The target was the glutaredoxin domain of monothiol glutaredoxin-S11 from Oryza sativa subsp. japonica.

Target sequence: EDRLKALISSAPVMLFMKGTPDAPRCGFSSKVVNALKQAGVSFGAFDILSDEEVRQGLKTYSNWPTFPQLYYKSELIGGCDIVLELEKSGELKSTLSE

Starting minibinder sequence: GSLREETLVKLRKRFKEQAEKDGLEISPKLAEMFVQELADDVIEEYEKTGKLSIDQLVEKEIEEFFRIYKKRVNQ

Structure prediction before any mutation:
């Protein structure tokens, strides 16, 4: 959908999450926010609790059924599990800087 | 004892059953992350609409999850 593509491309690193970076509404969303902040990565965010069409549409658009979802240059990097794995390996910033 | 805890028990059972039926290997840590997310979704819809029982919503969410997740793993 054109709107989903516009949201995904609205920042180079784009996080779809429950809540906002200042007030996460899910522990998994909070963990991703914290990982990005610790890595010094600038990111855009969208609170999928604010828009049900975006929430449901992203699941089918990306074939990923849960949130958070992290995109880099409009490609799905993954959810919380992948982001934390990249953080553990020290690759999070480099992955999101190329 | 909360509604969410009851929902989690049902989701954990159904998630495991469906993953085994579909031949999918999902680590316990990842499975629990998915189940926690699905529980929030079930409770949210139950409280917002009240049209489906918890059991019906659990089945709906499990079916949708595995339909999407199977597409991901087949890419």
């Amino acid at each position: 959908e054109d709107r989903l593509k516009a949201l995904i491309s609205s920042a180079p690193v784009m996080l779809f999450m429950k809540g906002t970076p200042d007030a996460p509404r899910c522990g998994f969303s909070s963990k991703v926010v914290n990982a990005l902040k610790q890595a010094g990565v600038s990111f855009g965010a969208f609170d999928i609790l604010s828009d049900e069409e975006v929430r449901q549409g992203l699941k089918t658009y990306s074939n990923w059924p849960t949130f958070p979802q992290l995109y880099y240059k409009s490609e799905l990097i993954g959810g919380c599990d992948i982001v934390l794995e990249l953080e553990k390996s020290g690759e999070l910033k480099s992955t999101l800087s190329e | 004892g909360s509604l969410r805890e009851e929902t989690l028990v049902k989701l954990r059972k159904r998630f495991k059953e469906q993953a085994e039926k579909d031949g999918l290997e999902i680590s316990p840590k990842l499975a629990e992350m998915f189940v926690q997310e699905l529980a929030d979704d079930v409770i949210e819809e139950y409280e917002k609409t009240g049209k489906l029982s918890i059991d019906q919503l659990v089945e709906k969410e499990i079916e949708e999850f595995f339909r999407i997740y199977k597409k991901r793993v087949n890419q």

All structures and binding outcomes described here were computational predictions, not measurements.

## Variant 1: F34Y

The F34Y variant was predicted to bind more weakly than the starting design. Phe34, in binder helix 2, had packed against target Trp64 and Thr66. The added hydroxyl may have been costly to bury there, but the variant yielded no reliable model of the complex in which to check this.

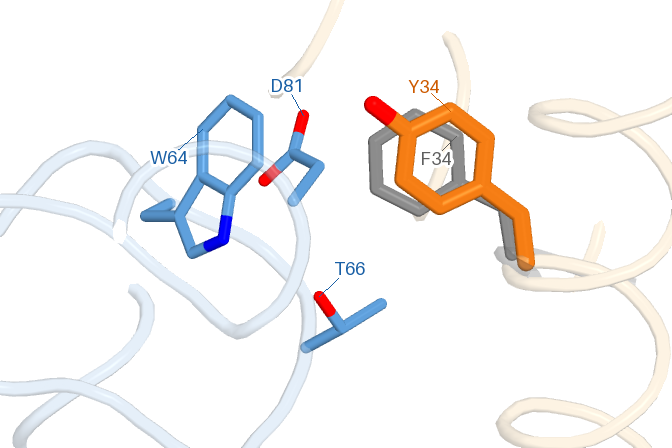
F34Y near target Trp64, Thr66 and Asp81, with the old side chain in gray, the new one in orange and target residues in blue. The close-ups each come from a single predicted structure, whose polar contacts are dashed; the description keeps to bonds found in a majority of the models.

## Variant 2: M33H/F34L

The M33H/F34L variant was modelled as a worse binder than the starting design. In helix 2, binder Met33 had rested against target Phe28, Cys80 and Asp81, and binder Phe34 against target Trp64 and Thr66. The variant could not be placed with confidence. Either the more polar histidine or the loss of the phenyl ring could have been responsible.

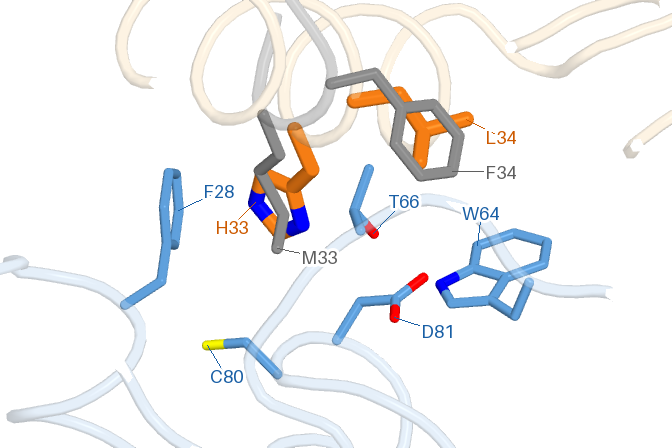
M33H/F34L with target Phe28, Trp64, Thr66, Cys80 and Asp81.

## Variant 3: K71S

The predicted effect of K71S on binding was detrimental relative to the starting design. Lys71, in binder helix 3, had lain against target Asn63, which the short serine hardly reached. Binder Tyr69 also lost its contact with target Pro65, suggesting looser packing along this helix.

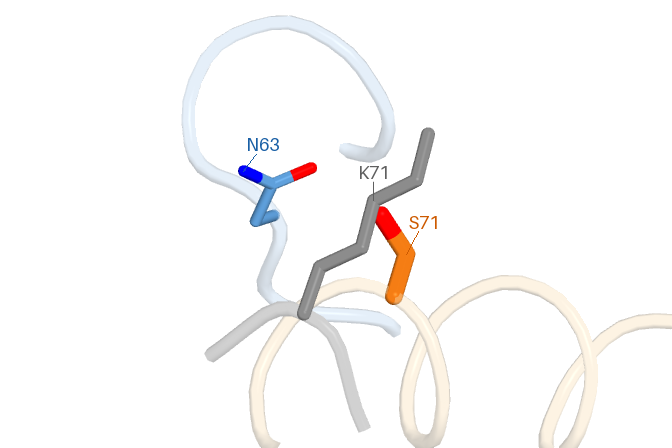
K71S beside target Asn63.

## Variant 4: L30R/R72Y

The L30R/R72Y variant was expected to bind more strongly than the starting design and became the best design so far. In helix 2, binder Leu30 had packed against target Asp81, whereas arginine complemented that acid with a salt bridge. In helix 3, binder Tyr72 kept the former arginine's packing against target Asn63 and Trp64 but gave up its hydrogen bonds to the target backbone at Ser62 and Asn63. This comparison alone could not apportion the gain.

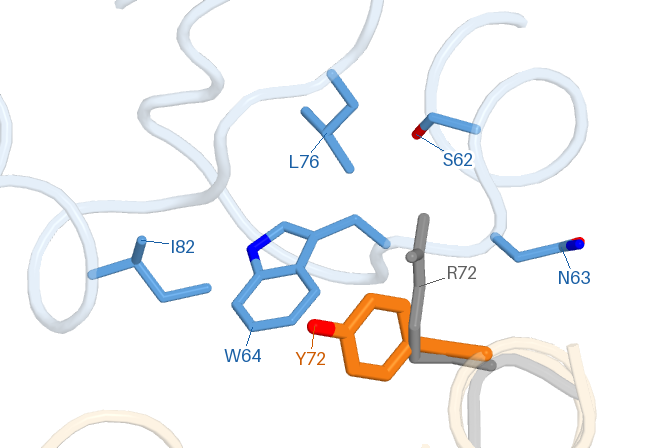
R72Y with target Ser62, Asn63, Trp64, Leu76 and Ile82.

## Variant 5: Y72R

The Y72R variant was computed to be a worse binder than the best design so far. The restored arginine contacted target Asn63 and Trp64 and regained the hydrogen bond to the target Ser62 backbone. Because binder Arg30 remained, this reversion isolated a benefit of tyrosine at position 72. An aromatic ring against target Trp64 was apparently worth more than the hydrogen bond.

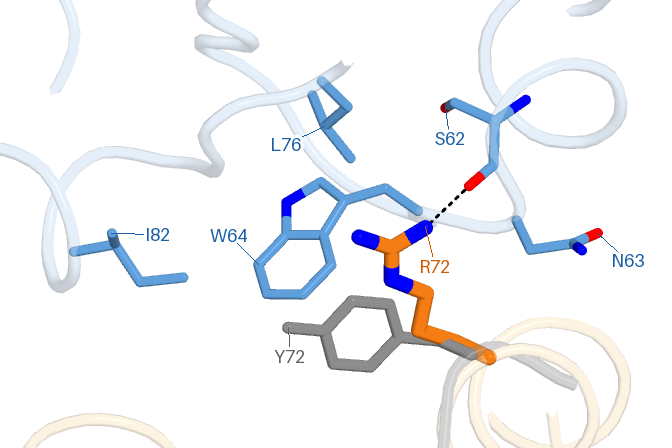
Y72R with target Ser62, Asn63, Trp64, Leu76 and Ile82.

## Variant 6: Y69V

The modelled effect of Y69V on binding was strongly detrimental. Tyr69, in binder helix 3, had packed against target Pro65, and with valine no dependable binding arrangement emerged. Aromatic rings pair well with proline, while valine is shorter and a poor helix former, so either difference may have mattered.

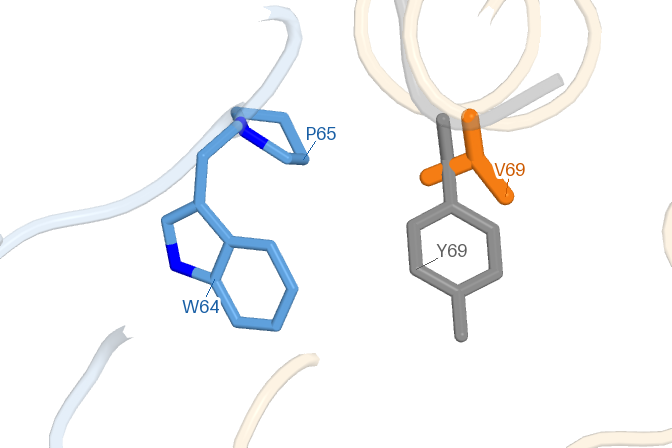
Y69V laid onto the earlier design's pose, with target Trp64 and Pro65.

## Variant 7: R30T/Y72E

The R30T/Y72E variant was predicted to bind far more weakly than the best design so far. It removed both the arginine paired with target Asp81 and the ring lying against target Asn63 and Trp64. Its position on the target was uncertain, and the cost could not be assigned to either mutation alone.

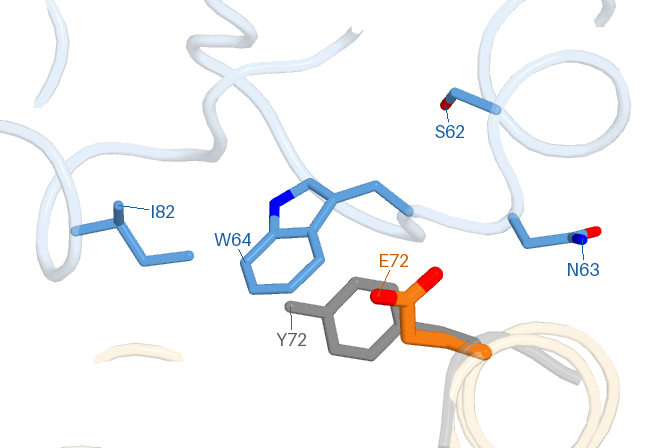
Y72E laid onto the earlier design's pose, with target Ser62, Asn63, Trp64 and Ile82.

## Variant 8: Y72V

Against this target, the Y72V variant was modelled as a much worse binder than the best design so far. No trustworthy complex was obtained, but valine was probably too short to cover target Asn63 and Trp64. Both tyrosine and the less favorable arginine had reached those residues, suggesting that binder position 72 needed a large side chain.

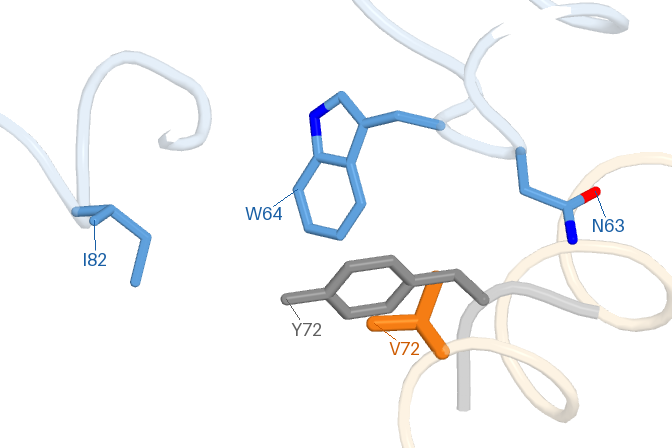
Y72V with target Asn63, Trp64 and Ile82.

## Variant 9: K71N

The computed effect of K71N on binding was about neutral, and the binder kept Lys71. Asparagine packed against target Asn63 as lysine had. Together with the earlier serine result, this suggested that reaching that residue mattered more than carrying a positive charge.

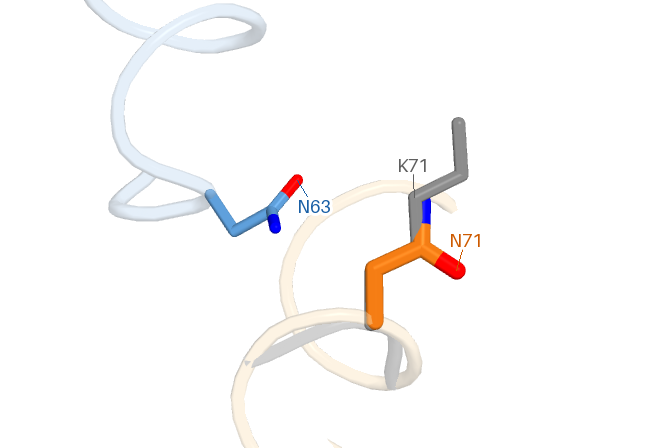
K71N beside target Asn63.

## Variant 10: E37Q

The E37Q variant was expected to bind more strongly than the best design so far and was carried forward. Glu37, in binder helix 2, had formed a salt bridge with target Lys18 and touched target Thr66. Glutamine lost the bridge but packed against target Phe28 and Thr66 and hydrogen-bonded to the target Phe67 backbone. Target Lys18 instead paired with binder Glu44, and binder Arg30 added packing against target Asp81. A neutral amide, able both to donate and to accept hydrogen bonds, may have suited this site better than a carboxylate.

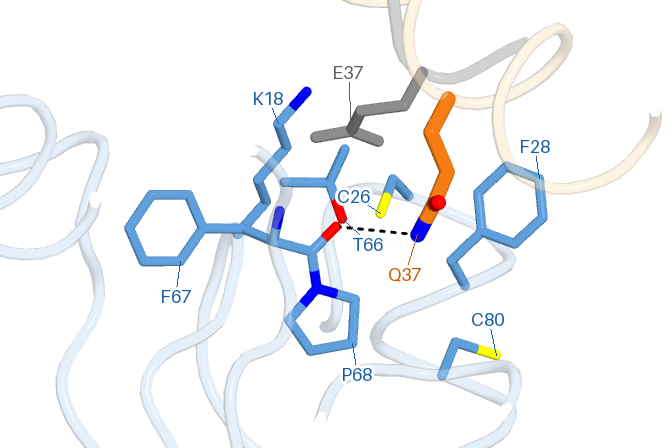
E37Q with target residues including Lys18, Phe28, Thr66 and Phe67.

## Variant 11: F34Y

On the updated background, the F34Y variant was predicted to be about as good a binder as the best design so far and was not adopted. Tyrosine retained the contact with target Trp64 and added packing and a hydrogen bond to target Asp81. Binder Arg30 gained a salt bridge with target Glu85 but lost its packing against target Asp81, and binder Tyr69 lost contact with target Pro65. These changes may have cancelled out. The contrast with variant 1 indicated that the mutation's effect depended on the surrounding sequence.

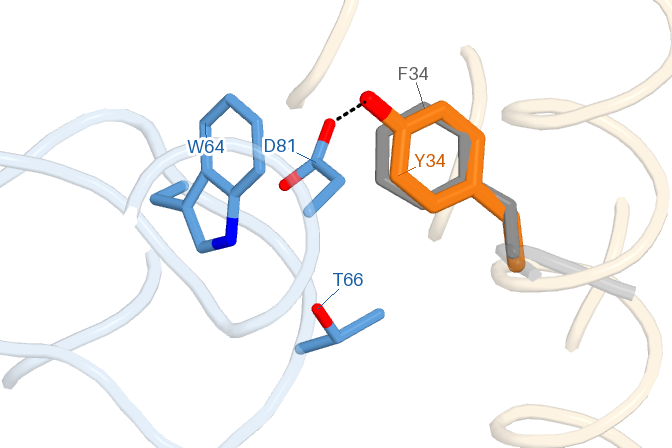
F34Y with target Trp64, Thr66 and Asp81.

## Variant 12: D41W/Q75S

The predicted effect of D41W/Q75S on binding was severely detrimental. Asp41, in binder helix 2, had formed salt bridges with target Lys18 and Arg55. Tryptophan packed against both, and against target Ile48 and Leu49, but offered no countercharge. Target Lys18 also switched partners from binder Glu44 to Asp40. At the binder's C-terminus, serine lost the hydrogen bond that Gln75 had made to target Asn63. The missing salt bridges were a plausible cause, although neither mutation was examined alone.

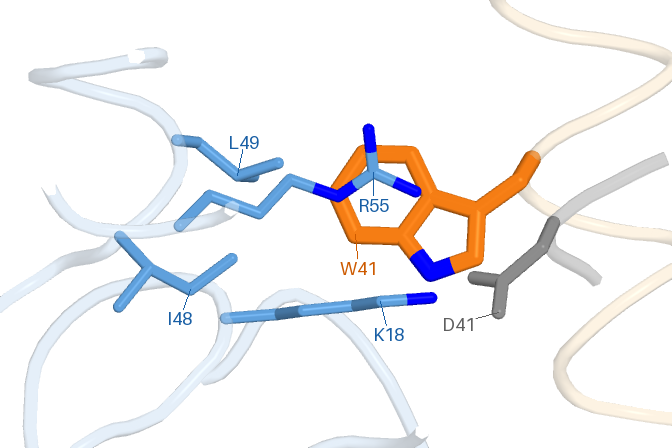
D41W with target Lys18, Ile48, Leu49 and Arg55.

## Variant 13: Q37D

The Q37D variant was computed to bind more weakly than the best design so far. Aspartate still touched target Thr66 and formed a salt bridge with target Lys18, but lost the contacts with target Phe28 and the Phe67 backbone. Binder Asp41 and Glu44 released target Lys18, which gained binder Asp40 as a partner, while binder Asp41 picked up target Lys59. Both acids thus fared worse than glutamine, suggesting that packing and backbone hydrogen bonding outweighed an ion pair here.

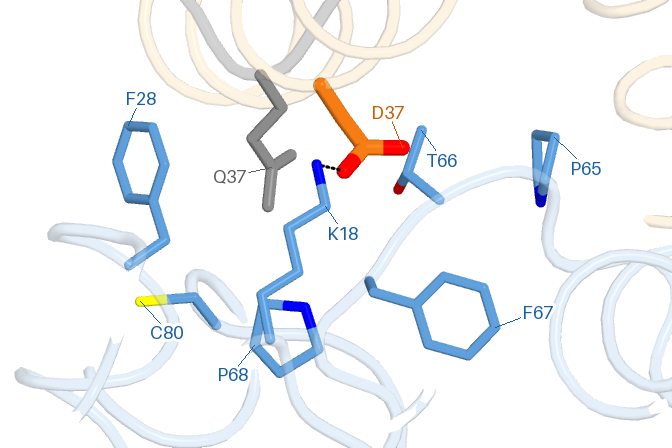
Q37D with target residues including Lys18, Phe28, Thr66 and Phe67.

## Variant 14: F65S

The F65S variant was modelled as a better binder than the best design so far and replaced it. Phe65, in binder helix 3, had contacted target Pro65 and Thr66, whereas serine touched only the proline. Binder Phe34 now reached both target residues, and the packing of binder Arg30 shifted from target Asp81 to Trp64. The smaller side chain may have made room for helix 2 to settle against this surface.

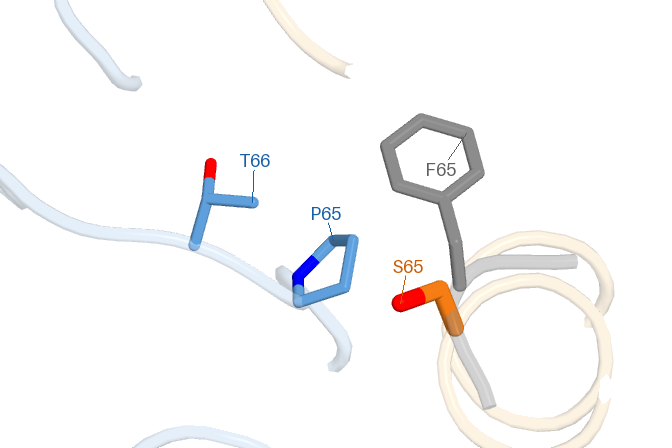
F65S with target Pro65 and Thr66.

## Variant 15: I68L/Y69R

The computed effect of I68L/Y69R on binding was strongly detrimental. In helix 3, binder Leu68 kept the isoleucine's contacts with target Lys59, Asn63 and Pro65, and binder Arg69 still touched that proline, but both positions lost target Trp64. So did binder Arg30, and the hydrogen bonds from binder Gln37 to target Phe67 and from binder Gln75 to target Asn63 disappeared. Together, the mutations appeared to unsettle the packing around the tryptophan and loosen the wider interface.

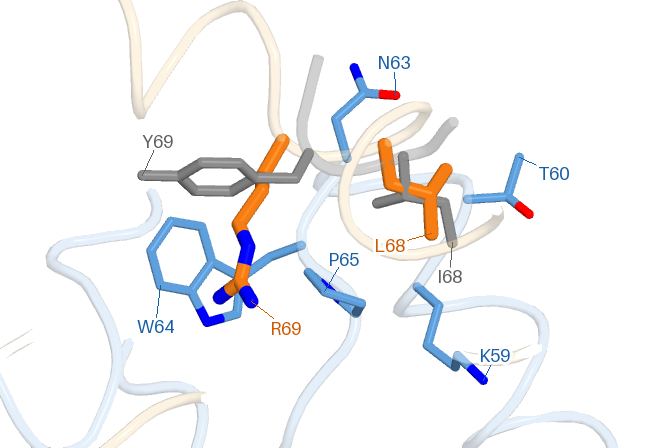
I68L/Y69R with target Lys59, Thr60, Asn63, Trp64 and Pro65.

## Variant 16: F34S

The F34S variant was expected to bind far more weakly than the best design so far. Binder Phe34 had covered target Trp64, Pro65 and Thr66, a surface that a small polar serine probably could not fill. The modelled complex was too uncertain to define new contacts.

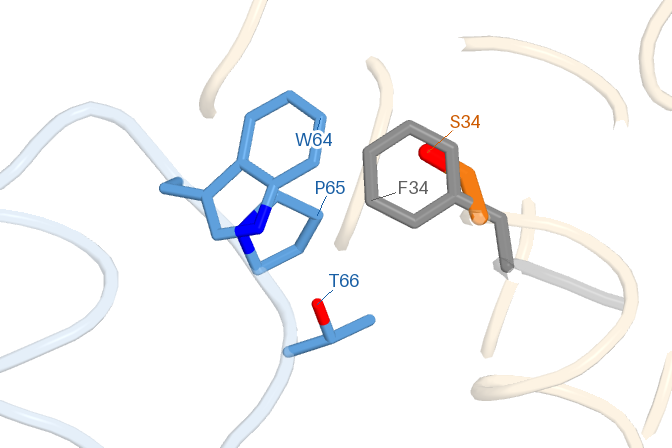
F34S with target Trp64, Pro65 and Thr66.

## Final design and target preferences

The best design overall was variant 14, which carried L30R/E37Q/F65S/R72Y. It was predicted to bind far better than the starting design, and its interface was modelled with confidence.

Final sequence: GSLREETLVKLRKRFKEQAEKDGLEISPKRAEMFVQQLADDVIEEYEKTGKLSIDQLVEKEIEESFRIYKKYVNQ

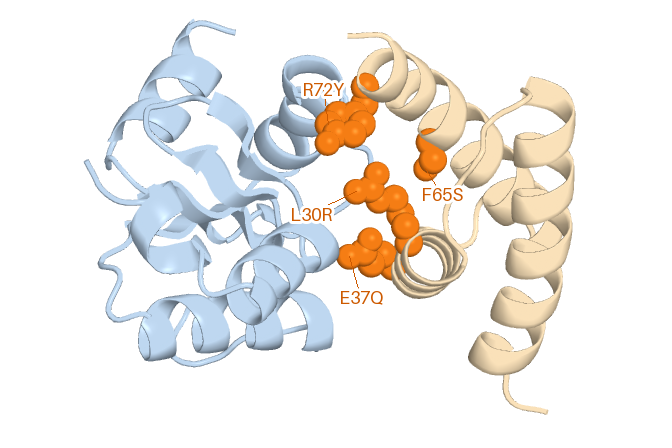
The final complex, with the target in pale blue, the binder in pale orange and side chains differing from the start as orange spheres.

The predictions favored a binder that surrounded the target stretch from Asn63 to Thr66 with aromatic and nonpolar side chains, supplied by binder Phe34, Ile68, Tyr69 and Tyr72. Binder position 65 did better with serine than with phenylalanine, and position 71 accepted either lysine or asparagine against target Asn63. At binder position 37, they favored neutral glutamine, which bonded to the target Phe67 backbone and joined binder Met33 against target Phe28.

The favored design also matched the surrounding charges, pairing binder Asp41 and Glu44 with target Lys18 and Arg55, binder Glu64 with target Lys59, and binder Arg30 with target Asp81, although none of these binder residues was mutated alone. The predictions argued against small side chains at binder positions 34, 69 and 72, serine at 71 and acids at 37. They also disfavored the paired mutations that removed the charge at binder position 41 or gave up packing against target Trp64.